A protein surface that mixes greasy side chains with charged and polar ones poses an awkward chemical problem. Covering the greasy parts releases water, but any polar group buried along the way needs a new partner. That was the problem facing a 63-residue minibinder at a site of helix, strand and loop on Corynebacterium 5-formyltetrahydrofolate cyclo-ligase. Every structure and binding effect here was computed, and none was measured.

The target sequence: MDATTHRHKAAMRTAHLAGRRALRSDPDRKRALDDGIAAATLACIDAFGARGTNIAAYSPLSSEPAPVDIPARLADVARAVFLPISLPDGVLAWAQAGSDNSPGALGIAEPRGPRFTSAVLRSCGLVVAPALAVDRQGMRLGKGAGYYDRALTGLDAPVAAVVYDWEVVDAVPHNAFDQAVDAVITPQGFFRI

The starting binder: EEITLEAFLDSLSNSIISALFSNSEIGPFFALDSVPSVTKDGDKVELKDKSGKTKTFKLSELQ

Predicted starting complex, target first:
Amino acid sequence: MDATTHRHKAAMRTAHLAGRRALRSDPDRKRALDDGIAAATLACIDAFGARGTNIAAYSPLSSEPAPVDIPARLADVARAVFLPISLPDGVLAWAQAGSDNSPGALGIAEPRGPRFTSAVLRSCGLVVAPALAVDRQGMRLGKGAGYYDRALTGLDAPVAAVVYDWEVVDAVPHNAFDQAVDAVITPQGFFRI
Amino acid sequence: EEITLEAFLDSLSNSIISALFSNSEIGPFFALDSVPSVTKDGDKVELKDKSGKTKTFKLSELQ
């Protein structure tokens, strides 16, 4: 990826993060948008025939799209919900949401279940991925650490990116190896690429 | 008959893969610190973890 593309992506990230920070001063609007995303995510699951299948999702940070309880809502319709765990060097592991497996030998606060590599995503009927922006060709802009780029490389399972409406942009800079998502989820609904 | 984990998963439908990862006895073989060797003979599969623990099953018996 050349230096111009790096600078363009960095500028886009800065702008979109600022827009998300501004939502913090309007919590009723943030809540309404996130509820719309939850509804759109369920509609997207239905459209991909993913009810009763494994679903990968994420635990939204306070500034990220989707309600904080989206994993619990998805667990009502999924076979299992897998959530990401950030490891060093841009690598994701995955653990099942709400899985309170037996605690480790030392007690209740220890690891709650097995951690899987991104191979578990191959078991999913839909992967619901965070993004800062996405274009109509399905190119996703992430936070820059490469976590989802690595996890999604070569994945055949369908992927939907989650963004706010204004984060659907004309073009996301990308190289020939960047993989398009299959759908985009916004507060207004979803669309397939 | 011994194949890589990637080749094994590539040979399966998404519904079978989902059943593998969701199975309480089979799924843990795919955990981050468990790197199974896979031996496949048609419908029969043996997973062996690095401690030597094995699980043998038929793909047709999943679900």

The starting binder could not be placed reliably on the target. Each variant was built from the best design up to that point, the incumbent, and compared with it.

## Variant 1: across the helices

The takeaway for E6P, F21V, F30R and A31L was that predicted binding deteriorated. Neither this variant nor its parent had a trustworthy pose, so contacts offered no explanation. The starting design remained the incumbent.

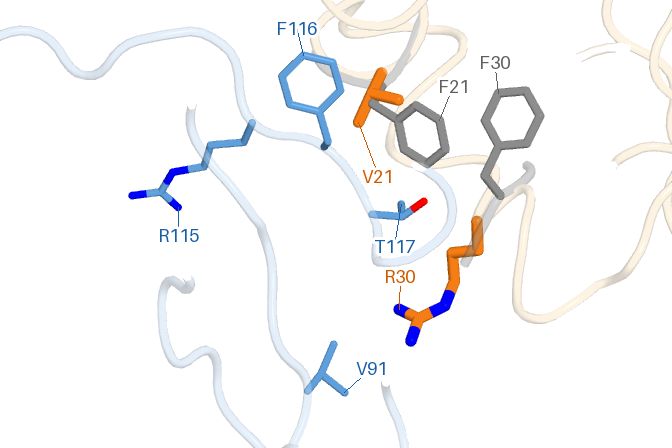
F21V and F30R near target V91, R115, F116 and T117, with the old binder laid onto the new pose; old side chains are gray, new ones orange and target residues blue. Here and below, any dashes link polar atoms that lie close in one sampled model; the text counts only contacts that most of the models share.

## Variant 2: position 21

The computed binding call for F21Y was a gain. A credible pose emerged, with Y21, in the binder's second helix, lying against target F116 and V120. Tyrosine keeps the ring and adds a hydroxyl, which may suit a greasy patch with polar edges. This became the incumbent.

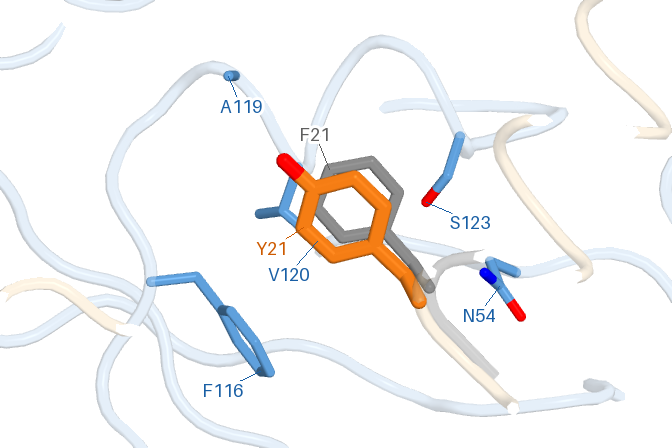
F21Y with target N54, F116, A119, V120 and S123.

## Variant 3: position 30

With F30Y, the binder was predicted to bind far less avidly. F30, in the third helix, had rested on target F116, and now the whole pose became uncertain. The same chemical change had helped at position 21, but here the hydroxyl may have lacked room or a partner. It was dropped.

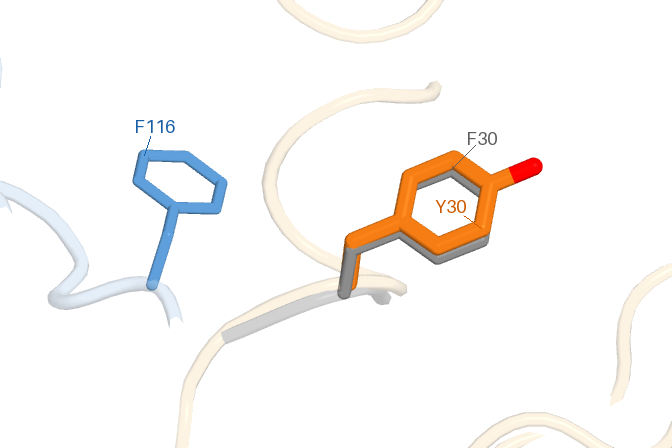
F30Y with target F116.

## Variant 4: helices and a loop

Then came L9F, Y21E, F30W and L32P, and this variant bound much worse in the model. No dependable pose survived. In the incumbent, Y21 and F30 covered target F116, while the backbones of L9 and L32 hydrogen-bonded to target R122 and R115, respectively. Glutamate suits a greasy patch poorly and proline has no backbone NH to donate, but no single mutation could be blamed. None was kept.

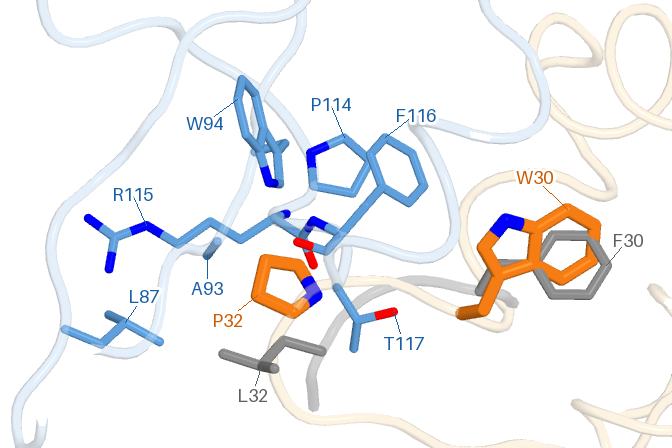
L32P and F30W near target L87, R115, F116 and T117, with the variant laid onto the earlier design's pose.

## Variant 5: positions 2 and 18

E2K with S18A seemed, by prediction, to help binding. Position 2 stayed clear of the target. In the second helix, S18 had hydrogen-bonded to the backbone of target S123, whereas A18 only grazed target N54, R79 and S123. Binder Y21 gained a hydrogen bond to the target's V120 backbone, and binder N14 lost one to the R122 backbone. That trade did not clearly explain the gain, but both mutations went forward.

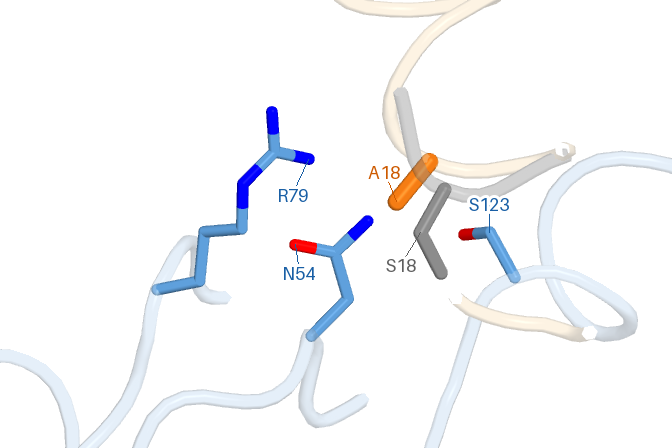
S18A with target N54, R79 and S123.

## Variant 6: position 14

In the N14R variant, predicted recognition of the target was far better. The asparagine, in the second helix, had leaned on target S123. Arginine kept that contact and added a hydrogen bond to the backbone of target C124. Its length and hydrogen-bond donors probably let it reach a carbonyl that asparagine could not. R14 joined the incumbent.

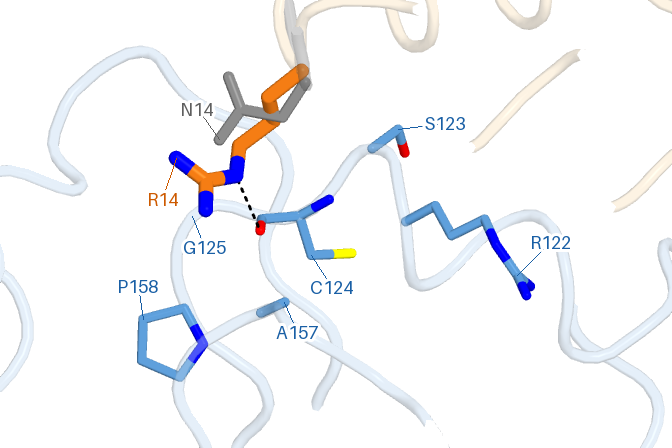
N14R with target R122, S123, C124 and G125.

## Variant 7: helices, loop and strand

For S22T, G27A, L32I and K48T, the takeaway was that modelled binding improved. T22 kept serine's hydrogen bond to target R79 and added packing there, while A27 settled against target F116, which glycine had only brushed. Each gained a methyl group, a plausible way to fill a small gap. In the loop, I32 preserved the backbone pairing with target R115 and exchanged contact with target L87 for T117. Strand position 48 stayed off the interface.

Elsewhere, the backbones of binder L9 and Q63 gained hydrogen bonds to target R122 and R79, respectively, while A18 eased off R79 and Y21 lost its hydrogen bond. All four mutations were carried forward and shared the credit.

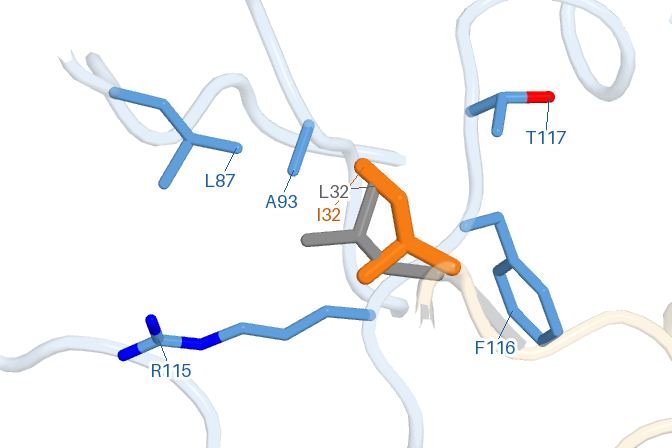
L32I with target L87, A93, R115, F116 and T117.

## Variant 8: positions 22 and 63

The predicted call for T22A with Q63K was a loss. Both positions had hydrogen-bonded to target R79, and both now merely skimmed it. Alanine has no hydroxyl, and lysine brings positive charge toward an arginine, so either could have been responsible. Y21 regained its hydrogen bond and L9 lost its own. The incumbent stood.

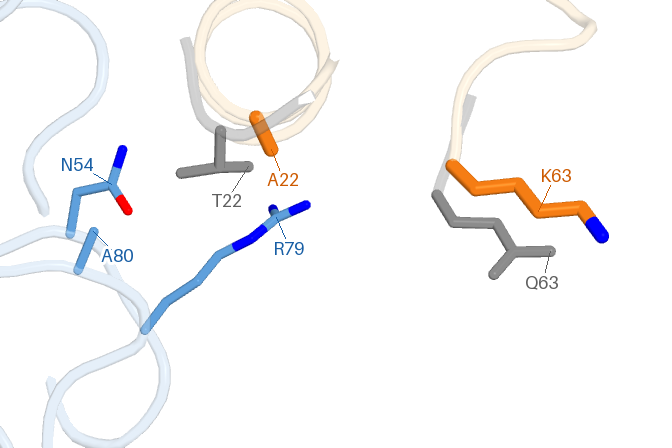
T22A and Q63K with target N54, R79 and A80.

## Variant 9: the first two helices

With E6I, L9T, D10S and A18R, the binder was expected to bind much less avidly. The first helix largely let go of target R122: D10's salt bridge vanished, T9 kept the backbone hydrogen bond without leucine's packing, and position 6 lost its faint contact. R18 made new contacts with target T53, N54 and S123, apparently without compensating. The set was discarded.

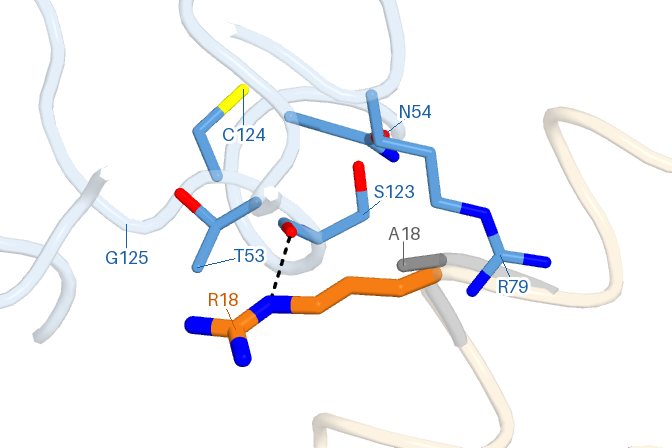
A18R with target T53, N54, R79 and S123.

## Variant 10: second helix and loop

The variant carrying R14E, A19P, Y21M and A31F bound far worse by prediction. E14 lost arginine's hold on target C124, and binder D10 now sat near the like-charged target D156. Proline may also have strained the second helix. M21 still covered target F116 and V120, and F31 added packing along target P114 to F116, so extra contact did not ensure a better design. Nothing was kept.

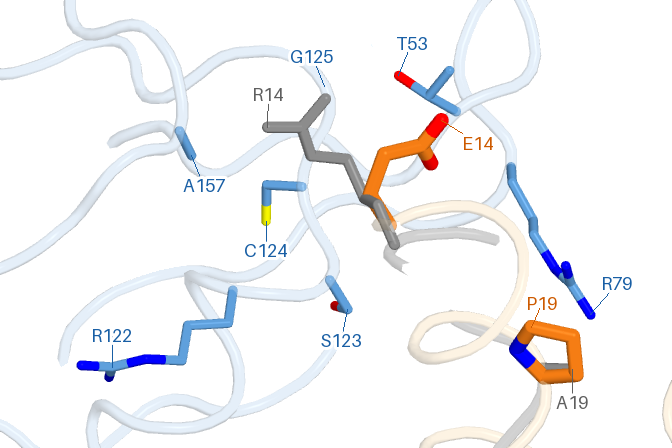
R14E and A19P with target T53, R79, S123 and C124.

## Variant 11: position 30

F30L looked binding-neutral in the model. Leucine met target F116 as phenylalanine had, and binder A18 and I32 picked up some packing. Set beside F30Y, this suggested that the position needed a nonpolar side chain but not necessarily a ring. The incumbent kept F30.

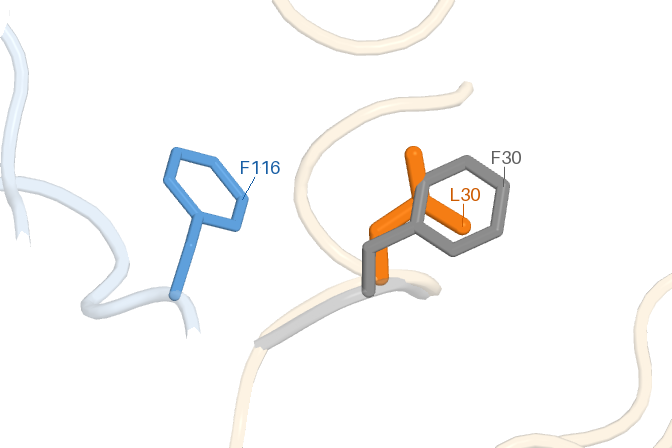
F30L with target F116.

## Variant 12: position 17

In the I17L variant, computed recognition was intact. Both isomers lay against target R122 and S123 from the second helix, so the exact branching seemed unimportant. I17 stayed.

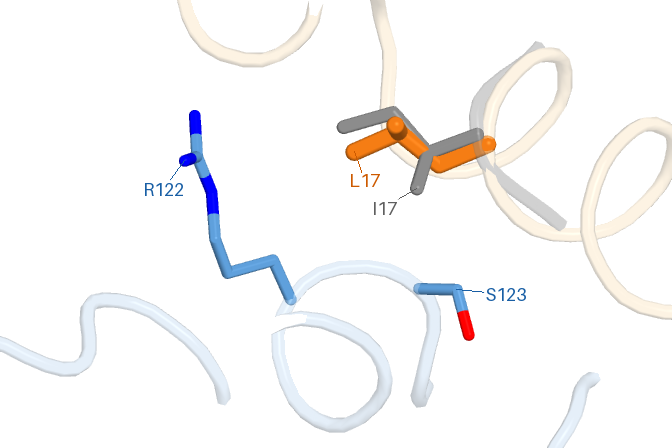
I17L with target R122 and S123.

## Variant 13: position 47

The takeaway for L47F was that predicted binding deteriorated. Neither side chain on this binder strand made lasting contact with the target, so the interface gave no explanation. The larger ring may have disturbed the binder's own packing. L47 was retained.

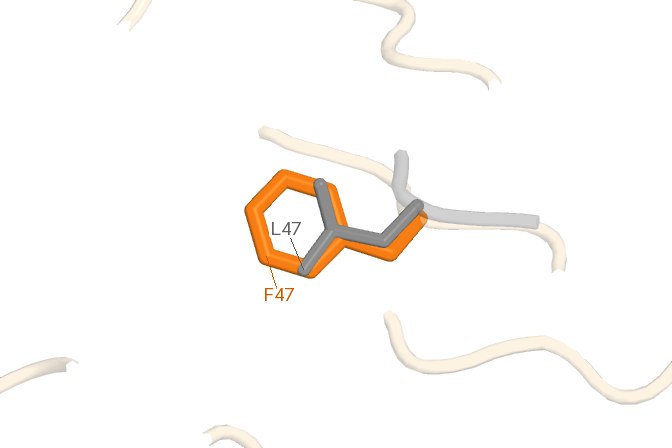
L47F, with no target residue close enough to draw.

## Variant 14: position 24

The modelled call for S24P was essentially no change. This binder loop position stayed off the target and apparently tolerated proline's rigidity. The incumbent kept serine.

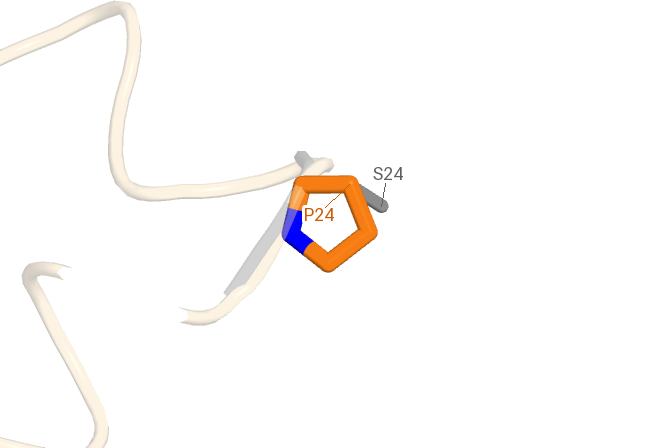
S24P, with no target residue near enough to show.

## Variant 15: helices and a loop

With A18T, P28L, A31Q and I32S, the binder was predicted to bind far less avidly. Yet T18 engaged target R79 and S123, L28 and Q31 met target P114, and S32 added a hydrogen bond to the target's R115 backbone. Against that, position 32 left target T117, R14 stopped packing against target C124, and the L9 and Q63 hydrogen bonds disappeared. Local gains may have cost the overall fit, and the variant was set aside.

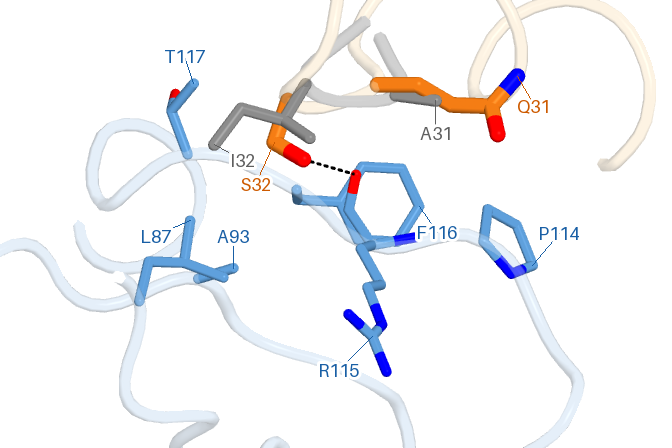
I32S and A31Q with target P114, R115, F116 and T117.

## Variant 16: the first two helices

The D10S, R14Y, A18S and Y21H variant bound much worse in the prediction. S10 gave up the salt bridge to target R122, and Y14 gave up target C124. H21 held tyrosine's packing contacts. S18 hydrogen-bonded to target N54 and R79, but T22, Q63 and L9 lost their hydrogen bonds. The damage fitted earlier losses at positions 10 and 14, without isolating either. The incumbent remained.

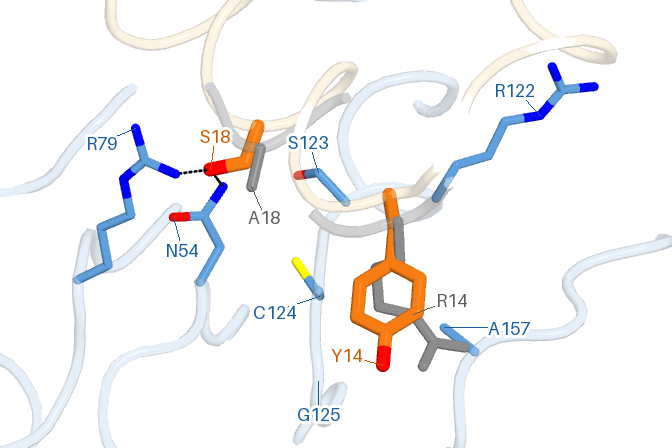
R14Y and A18S with target N54, R79, S123 and C124.

## Variant 17: position 35

V35I seemed neutral for predicted binding. The longer side chain just reached target T117 from a binder loop, probably too lightly to matter. It was not adopted.

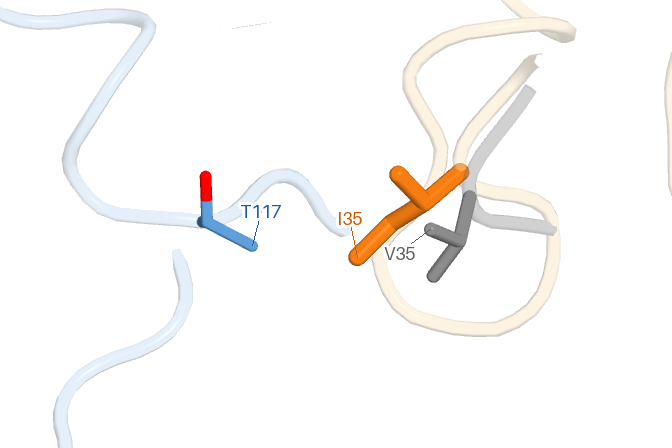
V35I with target T117.

## Variant 18: position 15

In the S15A variant, modelled recognition was about the same. Either residue only brushed target R79 from the second helix. The L9 backbone hydrogen bond disappeared too, hinting that its loss alone had not caused the earlier setbacks. S15 stayed.

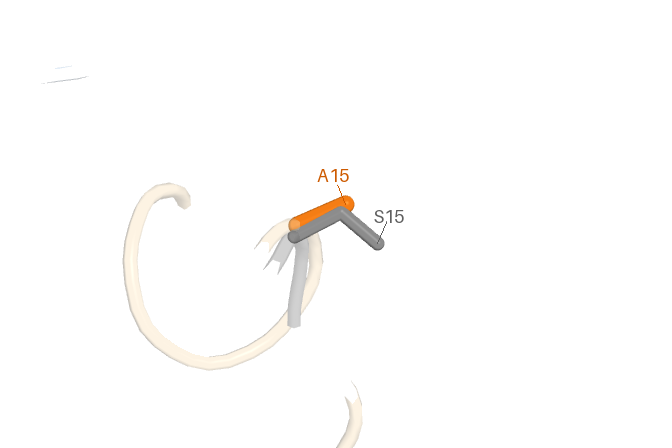
S15A, with no target residue within drawing range.

## What this target wants

The best design was variant 7, carrying E2K, N14R, S18A, F21Y, S22T, G27A, L32I and K48T. It had a confidently modelled interface and far better predicted binding than the start.

Its sequence: EKITLEAFLDSLSRSIIAALYTNSEIAPFFAIDSVPSVTKDGDKVELTDKSGKTKTFKLSELQ

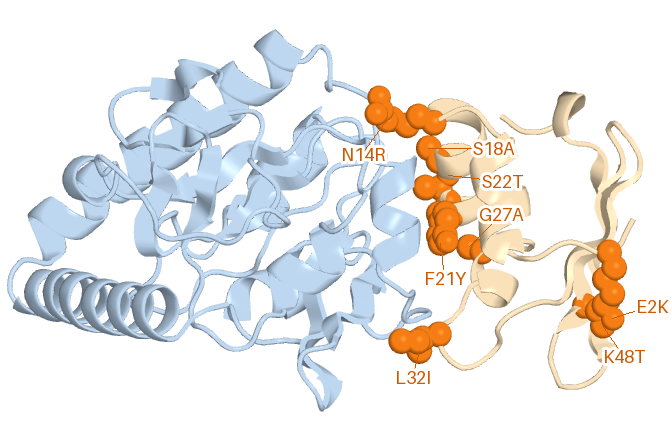
The whole final complex, with the target pale blue, the binder pale orange and side chains that differ from the start as orange spheres.

The predictions favored covering the target's F116 and V120 patch with tyrosine at binder position 21, a small alanine at 27, and phenylalanine or leucine at 30. They also favored arginine at 14, reaching the target's C124 backbone. The single mutations at 14, 21 and 30 gave the clearest evidence.

Around that core, the favored design met target R122 with an acid at 10 and aliphatic side chains at 9 and 17. It offered target R79 a threonine hydroxyl at 22 and the backbone of 63, and paired the backbone of I32 with target R115. Apart from position 17, these preferences rested on grouped mutations and were less certain.

The predictions argued against tyrosine at 30 and phenylalanine at 47. More tentatively, they disfavored enlarging A18, or giving up the hydrogen bonds and salt bridge of R14, T22 and D10 for new contacts elsewhere.